Client: The target is a DUF4369 domain-containing protein from Roseivirga: MKKIILAIGLITTFFYSCEDDPTTAYLNVKNETTLPLEGVTIYLGGIVHNYGKIDSGKTSGLFLFYNTFVADSIVFEYDNEVTIFRPNNGLFQWPAMEIGATYTYTIGLDQNNEPKYEVGRVN

The starting nanobody, numbered sequentially along its chain, is: QLQLVESGGGLVQAGGSLRLSCTASGSSNEMGWFRQGPGKEREFVAYINVKINFIYYADSVKGRFTISRDNAKNTLYLQMNSLKSEDTAVYYCAAEDLPPPGTLVWGKGTRVTVSS

Consultant: All structures and outcomes here come from computational prediction, not laboratory measurement.

Client: The first trial swaps Phe54Met in the binder's CDR2. What happens?

Consultant: The modelled interface deteriorates sharply. Phe54 sits among the target's Phe85, Pro87, Trp94, Tyr117 and Val119, whereas the methionine variant cannot be placed reliably. This hydrophobic patch probably prefers a flat ring to a flexible chain.

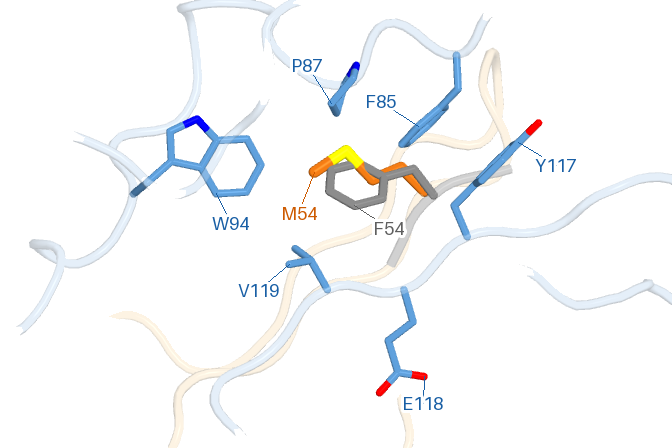
Phe54Met overlaid on the parent's pose near target Phe85, Trp94 and Tyr117, with the old side chain gray, the new orange and target residues blue. Only one of the repeated predictions is pictured each time, with dashes for its possible hydrogen bonds; a bond that most other predictions lack is treated as absent in the text.

Client: What about Glu30Tyr in CDR1 with Leu104Met in CDR3?

Consultant: A large predicted loss. In the parent, Glu30 grazes target Asn89 and Phe92, while Leu104 rests against Leu91 and Phe92 in the same target loop. The variant has no dependable pose, and either swap could be responsible.

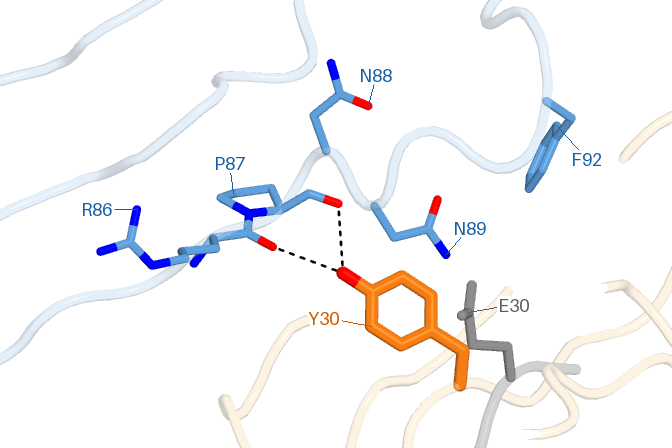
Glu30Tyr beside target Asn88, Asn89 and Phe92.

Client: And Ile55Tyr with Pro100Glu?

Consultant: The modelled interface improves, and this becomes the parent. Position 55 keeps its backbone hydrogen bonds to target Tyr117 and Val119, and tyrosine adds packing against that strand's Lys116 and Glu118, although binder Phe44 loses target Pro95. Position 100 has no steady contact before or after. A ring lying along those long charged side chains plausibly explains the gain, but the swaps are not separated.

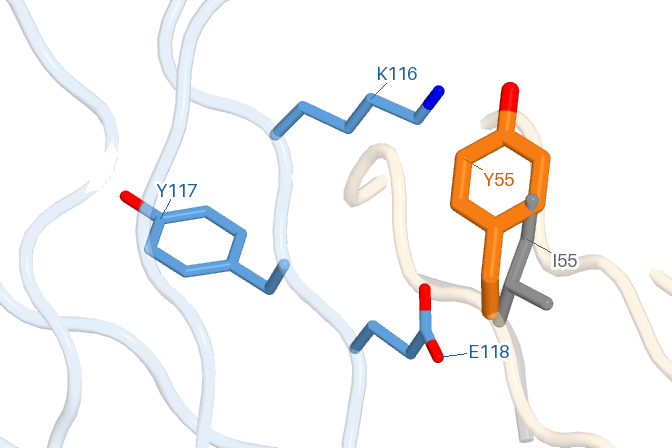
Ile55Tyr beside target Lys116, Tyr117 and Glu118.

Client: How does Ile52Val with Tyr55Ile fare?

Consultant: The modelled interaction gets weaker. Ile52 leans on target Phe85, which the shorter valine hardly reaches. Isoleucine at 55 retains the backbone bonds but gives up target Lys116 and Glu118. Both packing losses may contribute.

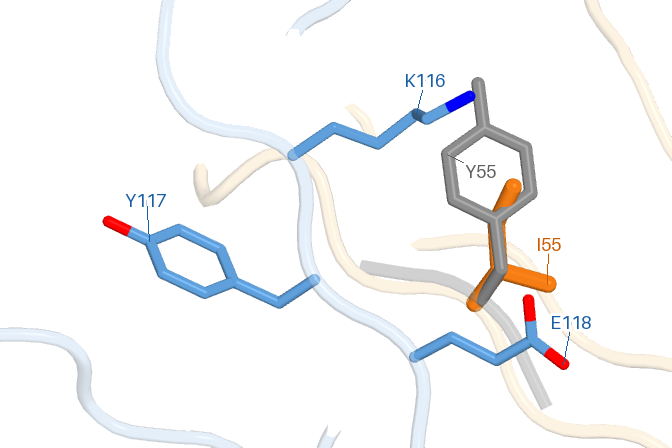
Tyr55Ile with target Lys116, Tyr117 and Glu118.

Client: What comes of Glu30Thr with Phe54Trp?

Consultant: The pair is predicted to be very harmful. Glu30 only skims the target loop from Asn88 to Phe92, while Phe54 is closely surrounded. Tryptophan may be too bulky there, but with two swaps and no trustworthy pose, that remains a guess.

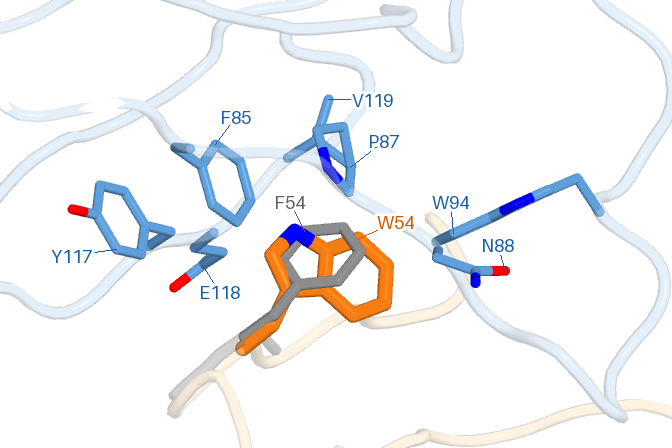
Phe54Trp overlaid on the parent's pose near target Phe85, Pro87 and Trp94.

Client: Suppose the swaps are Gly32Ser and Phe54Leu?

Consultant: The modelled interface deteriorates greatly. Gly32 lies just within reach of target Phe92, so serine might crowd it, and leucine may fill Phe54's aromatic surroundings poorly. No reliable complex emerges to distinguish these explanations.

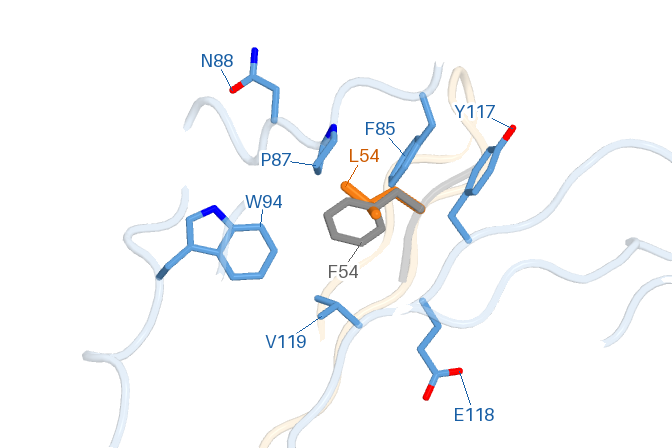
Phe54Leu overlaid on the parent's pose near target Phe85, Tyr117 and Val119.

Client: And Phe54Leu paired with Glu30Phe?

Consultant: A large predicted loss again, with the binder's placement uncertain. Both leucine variants remove the ring that meets target Phe85 and Tyr117, suggesting that hydrophobicity alone is insufficient, though neither tests leucine by itself.

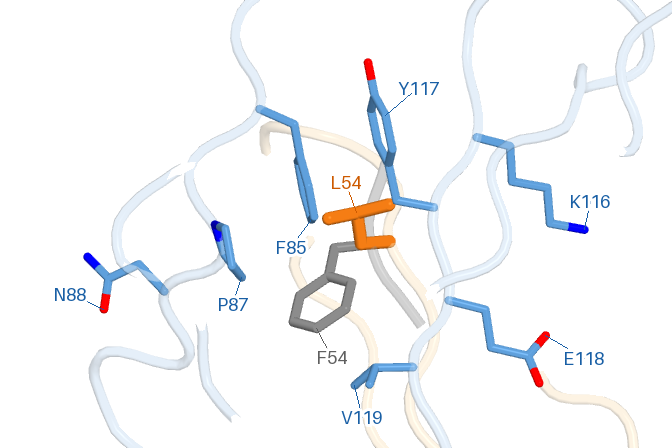
Phe54Leu superimposed on the parent's pose beside target Pro87, Tyr117 and Glu118.

Client: What does Glu30His do alone?

Consultant: It is predicted to be harmful. Where glutamate only brushes the target loop, histidine hydrogen-bonds to its Asn89 and packs against Asn89 and Leu91. The contacts do not explain this result: touching more of the target need not help.

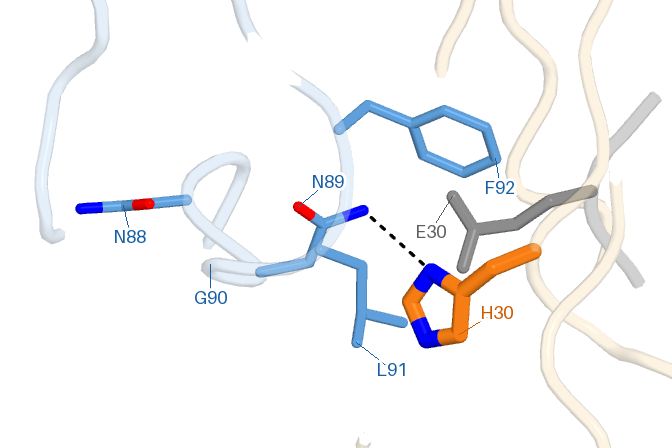
Glu30His beside target Asn89, Gly90 and Leu91.

Client: How about Ala94Trp and Pro99Ala in CDR3?

Consultant: A large predicted gain, so both carry into the new parent. The binder's Trp94 meets target Phe92 as alanine does, but offers a much broader surface. Binder Phe44 now reaches Phe92 too, while Leu104 lets go of it. Binder Glu30 also settles against target Gly90 and hydrogen-bonds to the Phe92 backbone. Position 99 makes no lasting contact either way. Better enclosure of Phe92 is a likely explanation, though removing proline could help by reshaping CDR3.

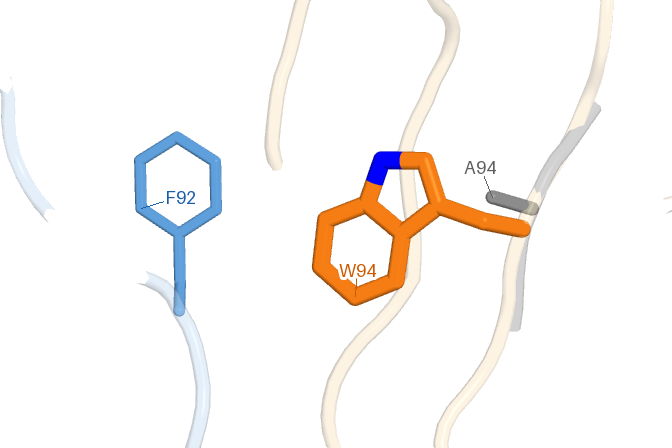
Ala94Trp next to target Phe92.

Client: What follows from Tyr47Arg, just before CDR2, with Asn53His?

Consultant: The modelled interaction gets much weaker. In the parent, Tyr47 contacts target Phe92 and Trp94, while Asn53 hydrogen-bonds to target Asp110 and the backbones of Pro115 and Tyr117. The variant docks differently: Arg47 forms a salt bridge with target Glu77 and hydrogen bonds to Gly39 and Thr41, and His53 has no steady partner. The new polar contacts apparently cannot replace the original ones.

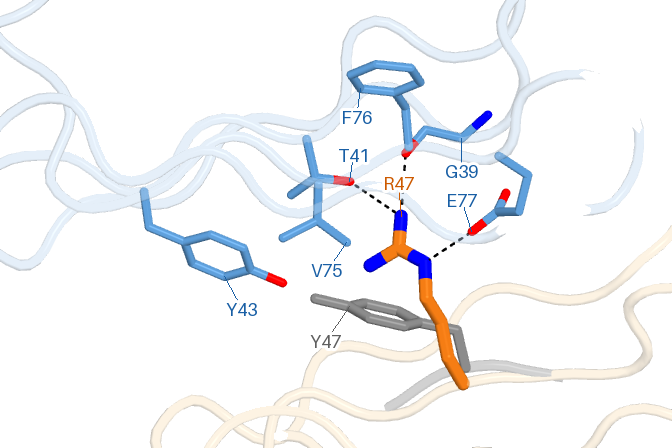
Tyr47Arg near target Gly39, Thr41 and Glu77, with the parent overlaid on the variant's pose.

Client: And Tyr55His by itself?

Consultant: It is predicted to be very harmful. Tyrosine lies against target Lys116 and Glu118, whereas histidine leaves the binder without a convincing pose. Its smaller, more polar ring may cover those side chains poorly.

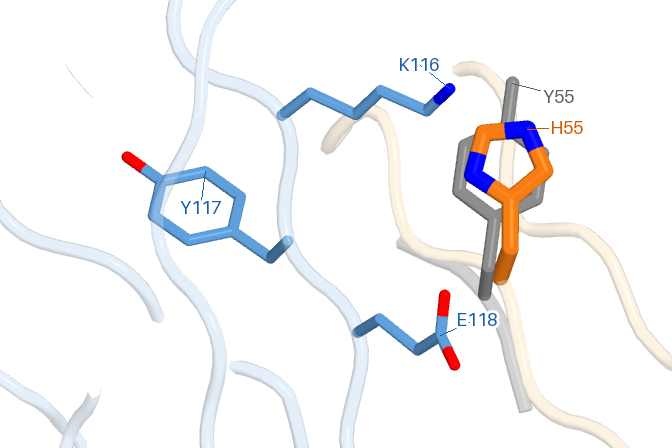
Tyr55His overlaid on the parent's pose beside target Lys116, Tyr117 and Glu118.

Client: What about Glu30Asp with Trp94Val in the binder?

Consultant: The modelled interface deteriorates markedly. The parent's Glu30 hydrogen-bonds to the backbone of target Leu91 and Phe92; the shorter aspartate bonds to Asn89 instead. Valine still touches target Phe92, and binder Leu104 regains it, but binder Phe44 shifts away to target Pro95. Lost reach at 30 and lost bulk at 94 could both matter.

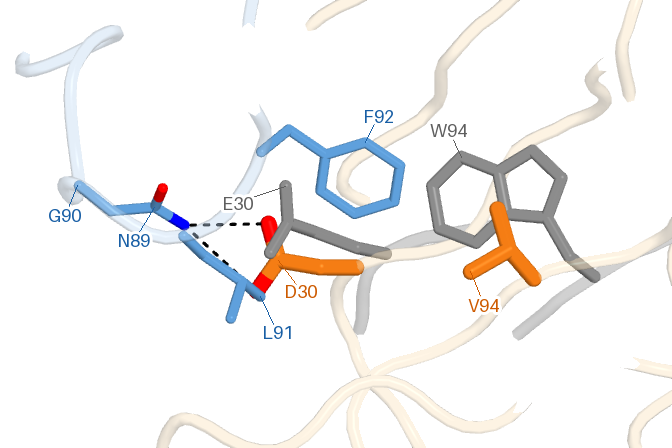
Glu30Asp and Trp94Val with target Asn89, Leu91 and Phe92.

Client: How do Tyr55Ile and Leu104Lys do together?

Consultant: They bring a large predicted loss. Position 55 loses its packing with target Lys116 and Glu118 and its backbone bond to Val119. Lysine scarcely reaches target Leu91, a natural hydrophobic partner for leucine, and binder Phe34 loses target Phe92. Both the strand and loop contacts appear to loosen.

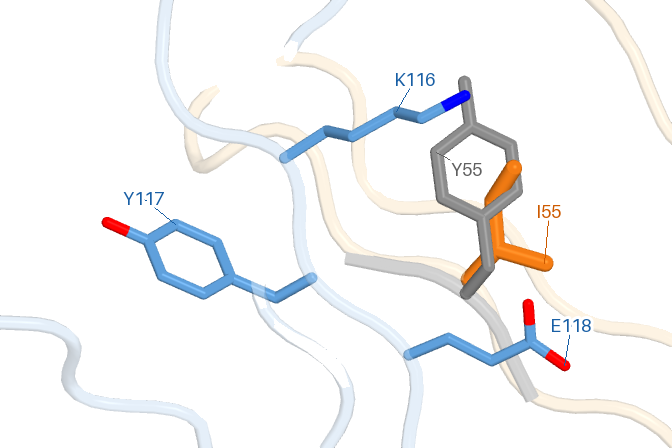
Tyr55Ile alongside target Lys116, Tyr117 and Glu118.

Client: What is the effect of Glu96Asp in CDR3?

Consultant: It is predicted to be helpful, and the parent now includes it. Glutamate presses against target Leu91, while aspartate only grazes it. No new contact explains the gain, though the shorter side chain may keep its charge farther from that nonpolar residue.

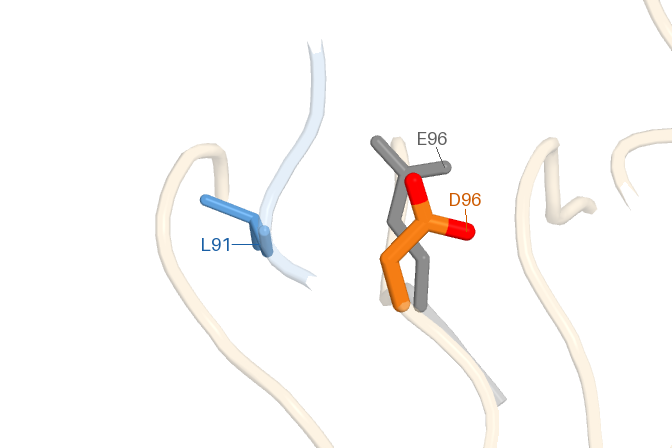
Glu96Asp next to target Leu91.

Client: And Glu30Ser with Asp96Tyr?

Consultant: The modelled interaction gets far weaker, with no settled pose. Serine is probably too short for Glu30's bonds to the target backbone, and tyrosine may crowd target Leu91, which Asp96 hardly touches.

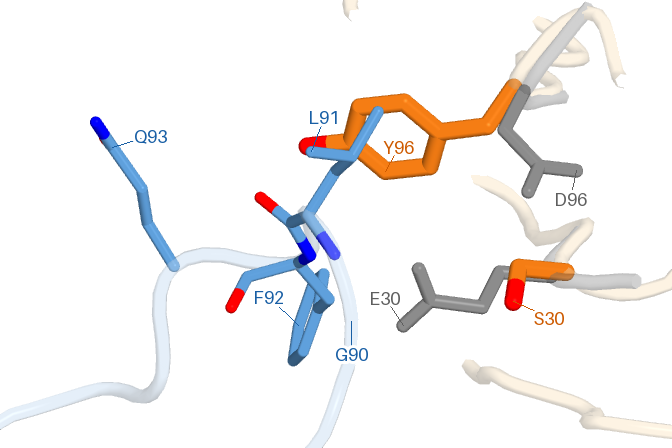
Asp96Tyr and Glu30Ser overlaid on the parent's pose near target Gly90, Leu91 and Phe92.

Client: What happens with Glu30Phe and Ile52Leu?

Consultant: A large predicted loss. Phenylalanine's side chain cannot reproduce glutamate's hydrogen bonds to target Leu91 and Phe92, and leucine changes the shape presented to target Phe85. The complex is too uncertain to show which matters more.

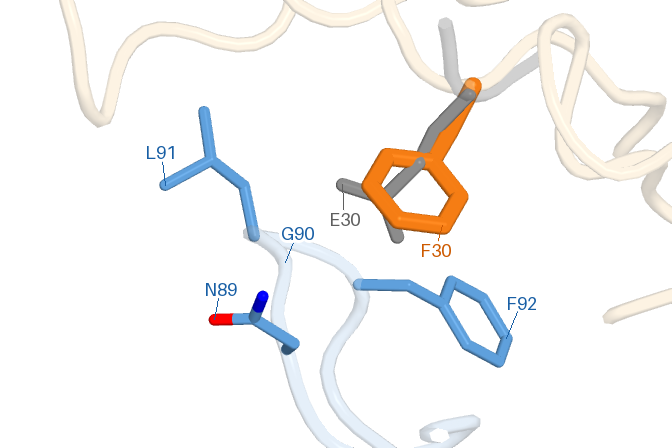
Glu30Phe superimposed on the parent's pose beside target Asn89 through Phe92.

Client: How about Asn53Asp with Tyr55Phe?

Consultant: The modelled interface deteriorates severely, leaving no reliable arrangement. Aspartate would put a negative charge beside target Asp110, to which Asn53 hydrogen-bonds, and phenylalanine removes the hydroxyl from the ring beside target Lys116 and Glu118. Repulsion is plausible, but neither swap is isolated.

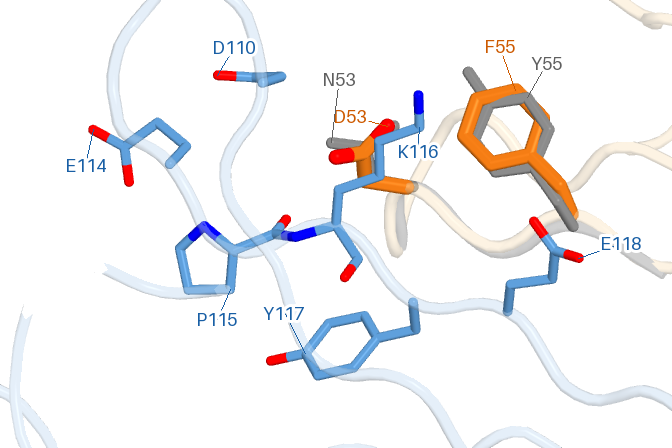
Asn53Asp and Tyr55Phe overlaid on the parent's pose near target Asp110, Lys116 and Glu118.

Client: What does Phe54Met do in the current parent?

Consultant: It is predicted to be very harmful here too. This time the pose holds, and methionine touches the same target residues as phenylalanine except Glu118. So small a change in contacts suggests that the ring's shape and closeness of fit are what count.

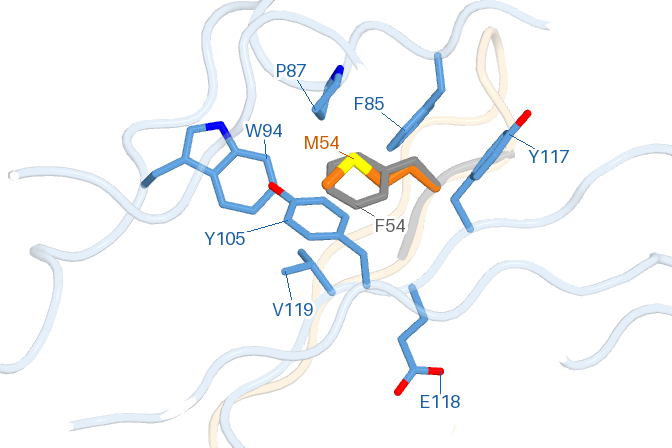
Phe54Met among target Phe85, Pro87, Trp94, Tyr117 and Val119.

Client: And Tyr55His with Thr103Ile?

Consultant: The modelled interaction weakens greatly, and the binder has no clear placement. Thr103 only brushes target Leu91, whereas Tyr55 lies along the target strand. Histidine at 55 is already damaging alone in an earlier parent, so it may suffice to explain this.

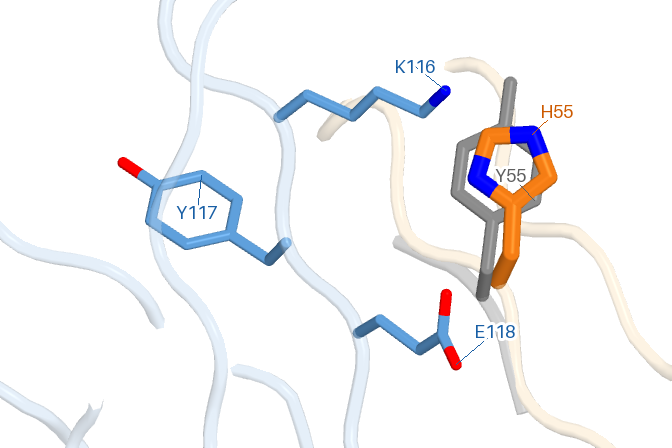
Tyr55His superimposed on the parent's pose with target Lys116, Tyr117 and Glu118.

Client: Which design comes out best overall?

Consultant: The one carrying Ile55Tyr, Ala94Trp, Glu96Asp, Pro99Ala and Pro100Glu, with a confidently modelled interface and a large predicted gain over the start. Its sequence is: QLQLVESGGGLVQAGGSLRLSCTASGSSNEMGWFRQGPGKEREFVAYINVKINFYYYADSVKGRFTISRDNAKNTLYLQMNSLKSEDTAVYYCWADDLAEPGTLVWGKGTRVTVSS

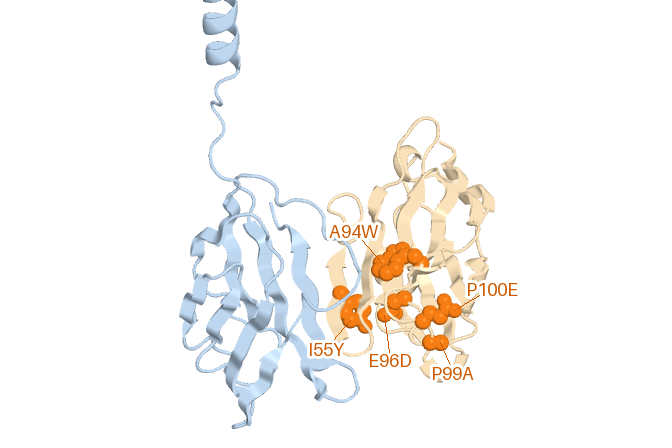
The whole final complex, with the target pale blue, the binder pale orange and side chains that differ from the start as orange spheres.

Client: So what does this target want from a binder?

Consultant: The predictions favor a grip on two regions. Along the target strand around Tyr117, binder positions 53 and 55 pair backbone to backbone. The preferred side chains are a neutral amide at 53 facing target Asp110, phenylalanine at 54 in the hydrophobic patch, and tyrosine at 55 across target Lys116 and Glu118. Binder Ile52 adds packing, as do Tyr56, Tyr57 and Asp59, which no trial varies.

At the target loop, the favored design surrounds Phe92 with the binder's aromatic Phe34, Phe44, Tyr47 and Trp94. It has glutamate at 30 to reach the loop's backbone, with hydrophobic Leu104 and short Asp96 beside target Leu91.

Single swaps argue against methionine at 54 and histidine at 30 or 55. Less directly, paired swaps argue against other replacements at 30 and 54, smaller residues at 52, 55 and 94, and new charges at 47, 53 and 104.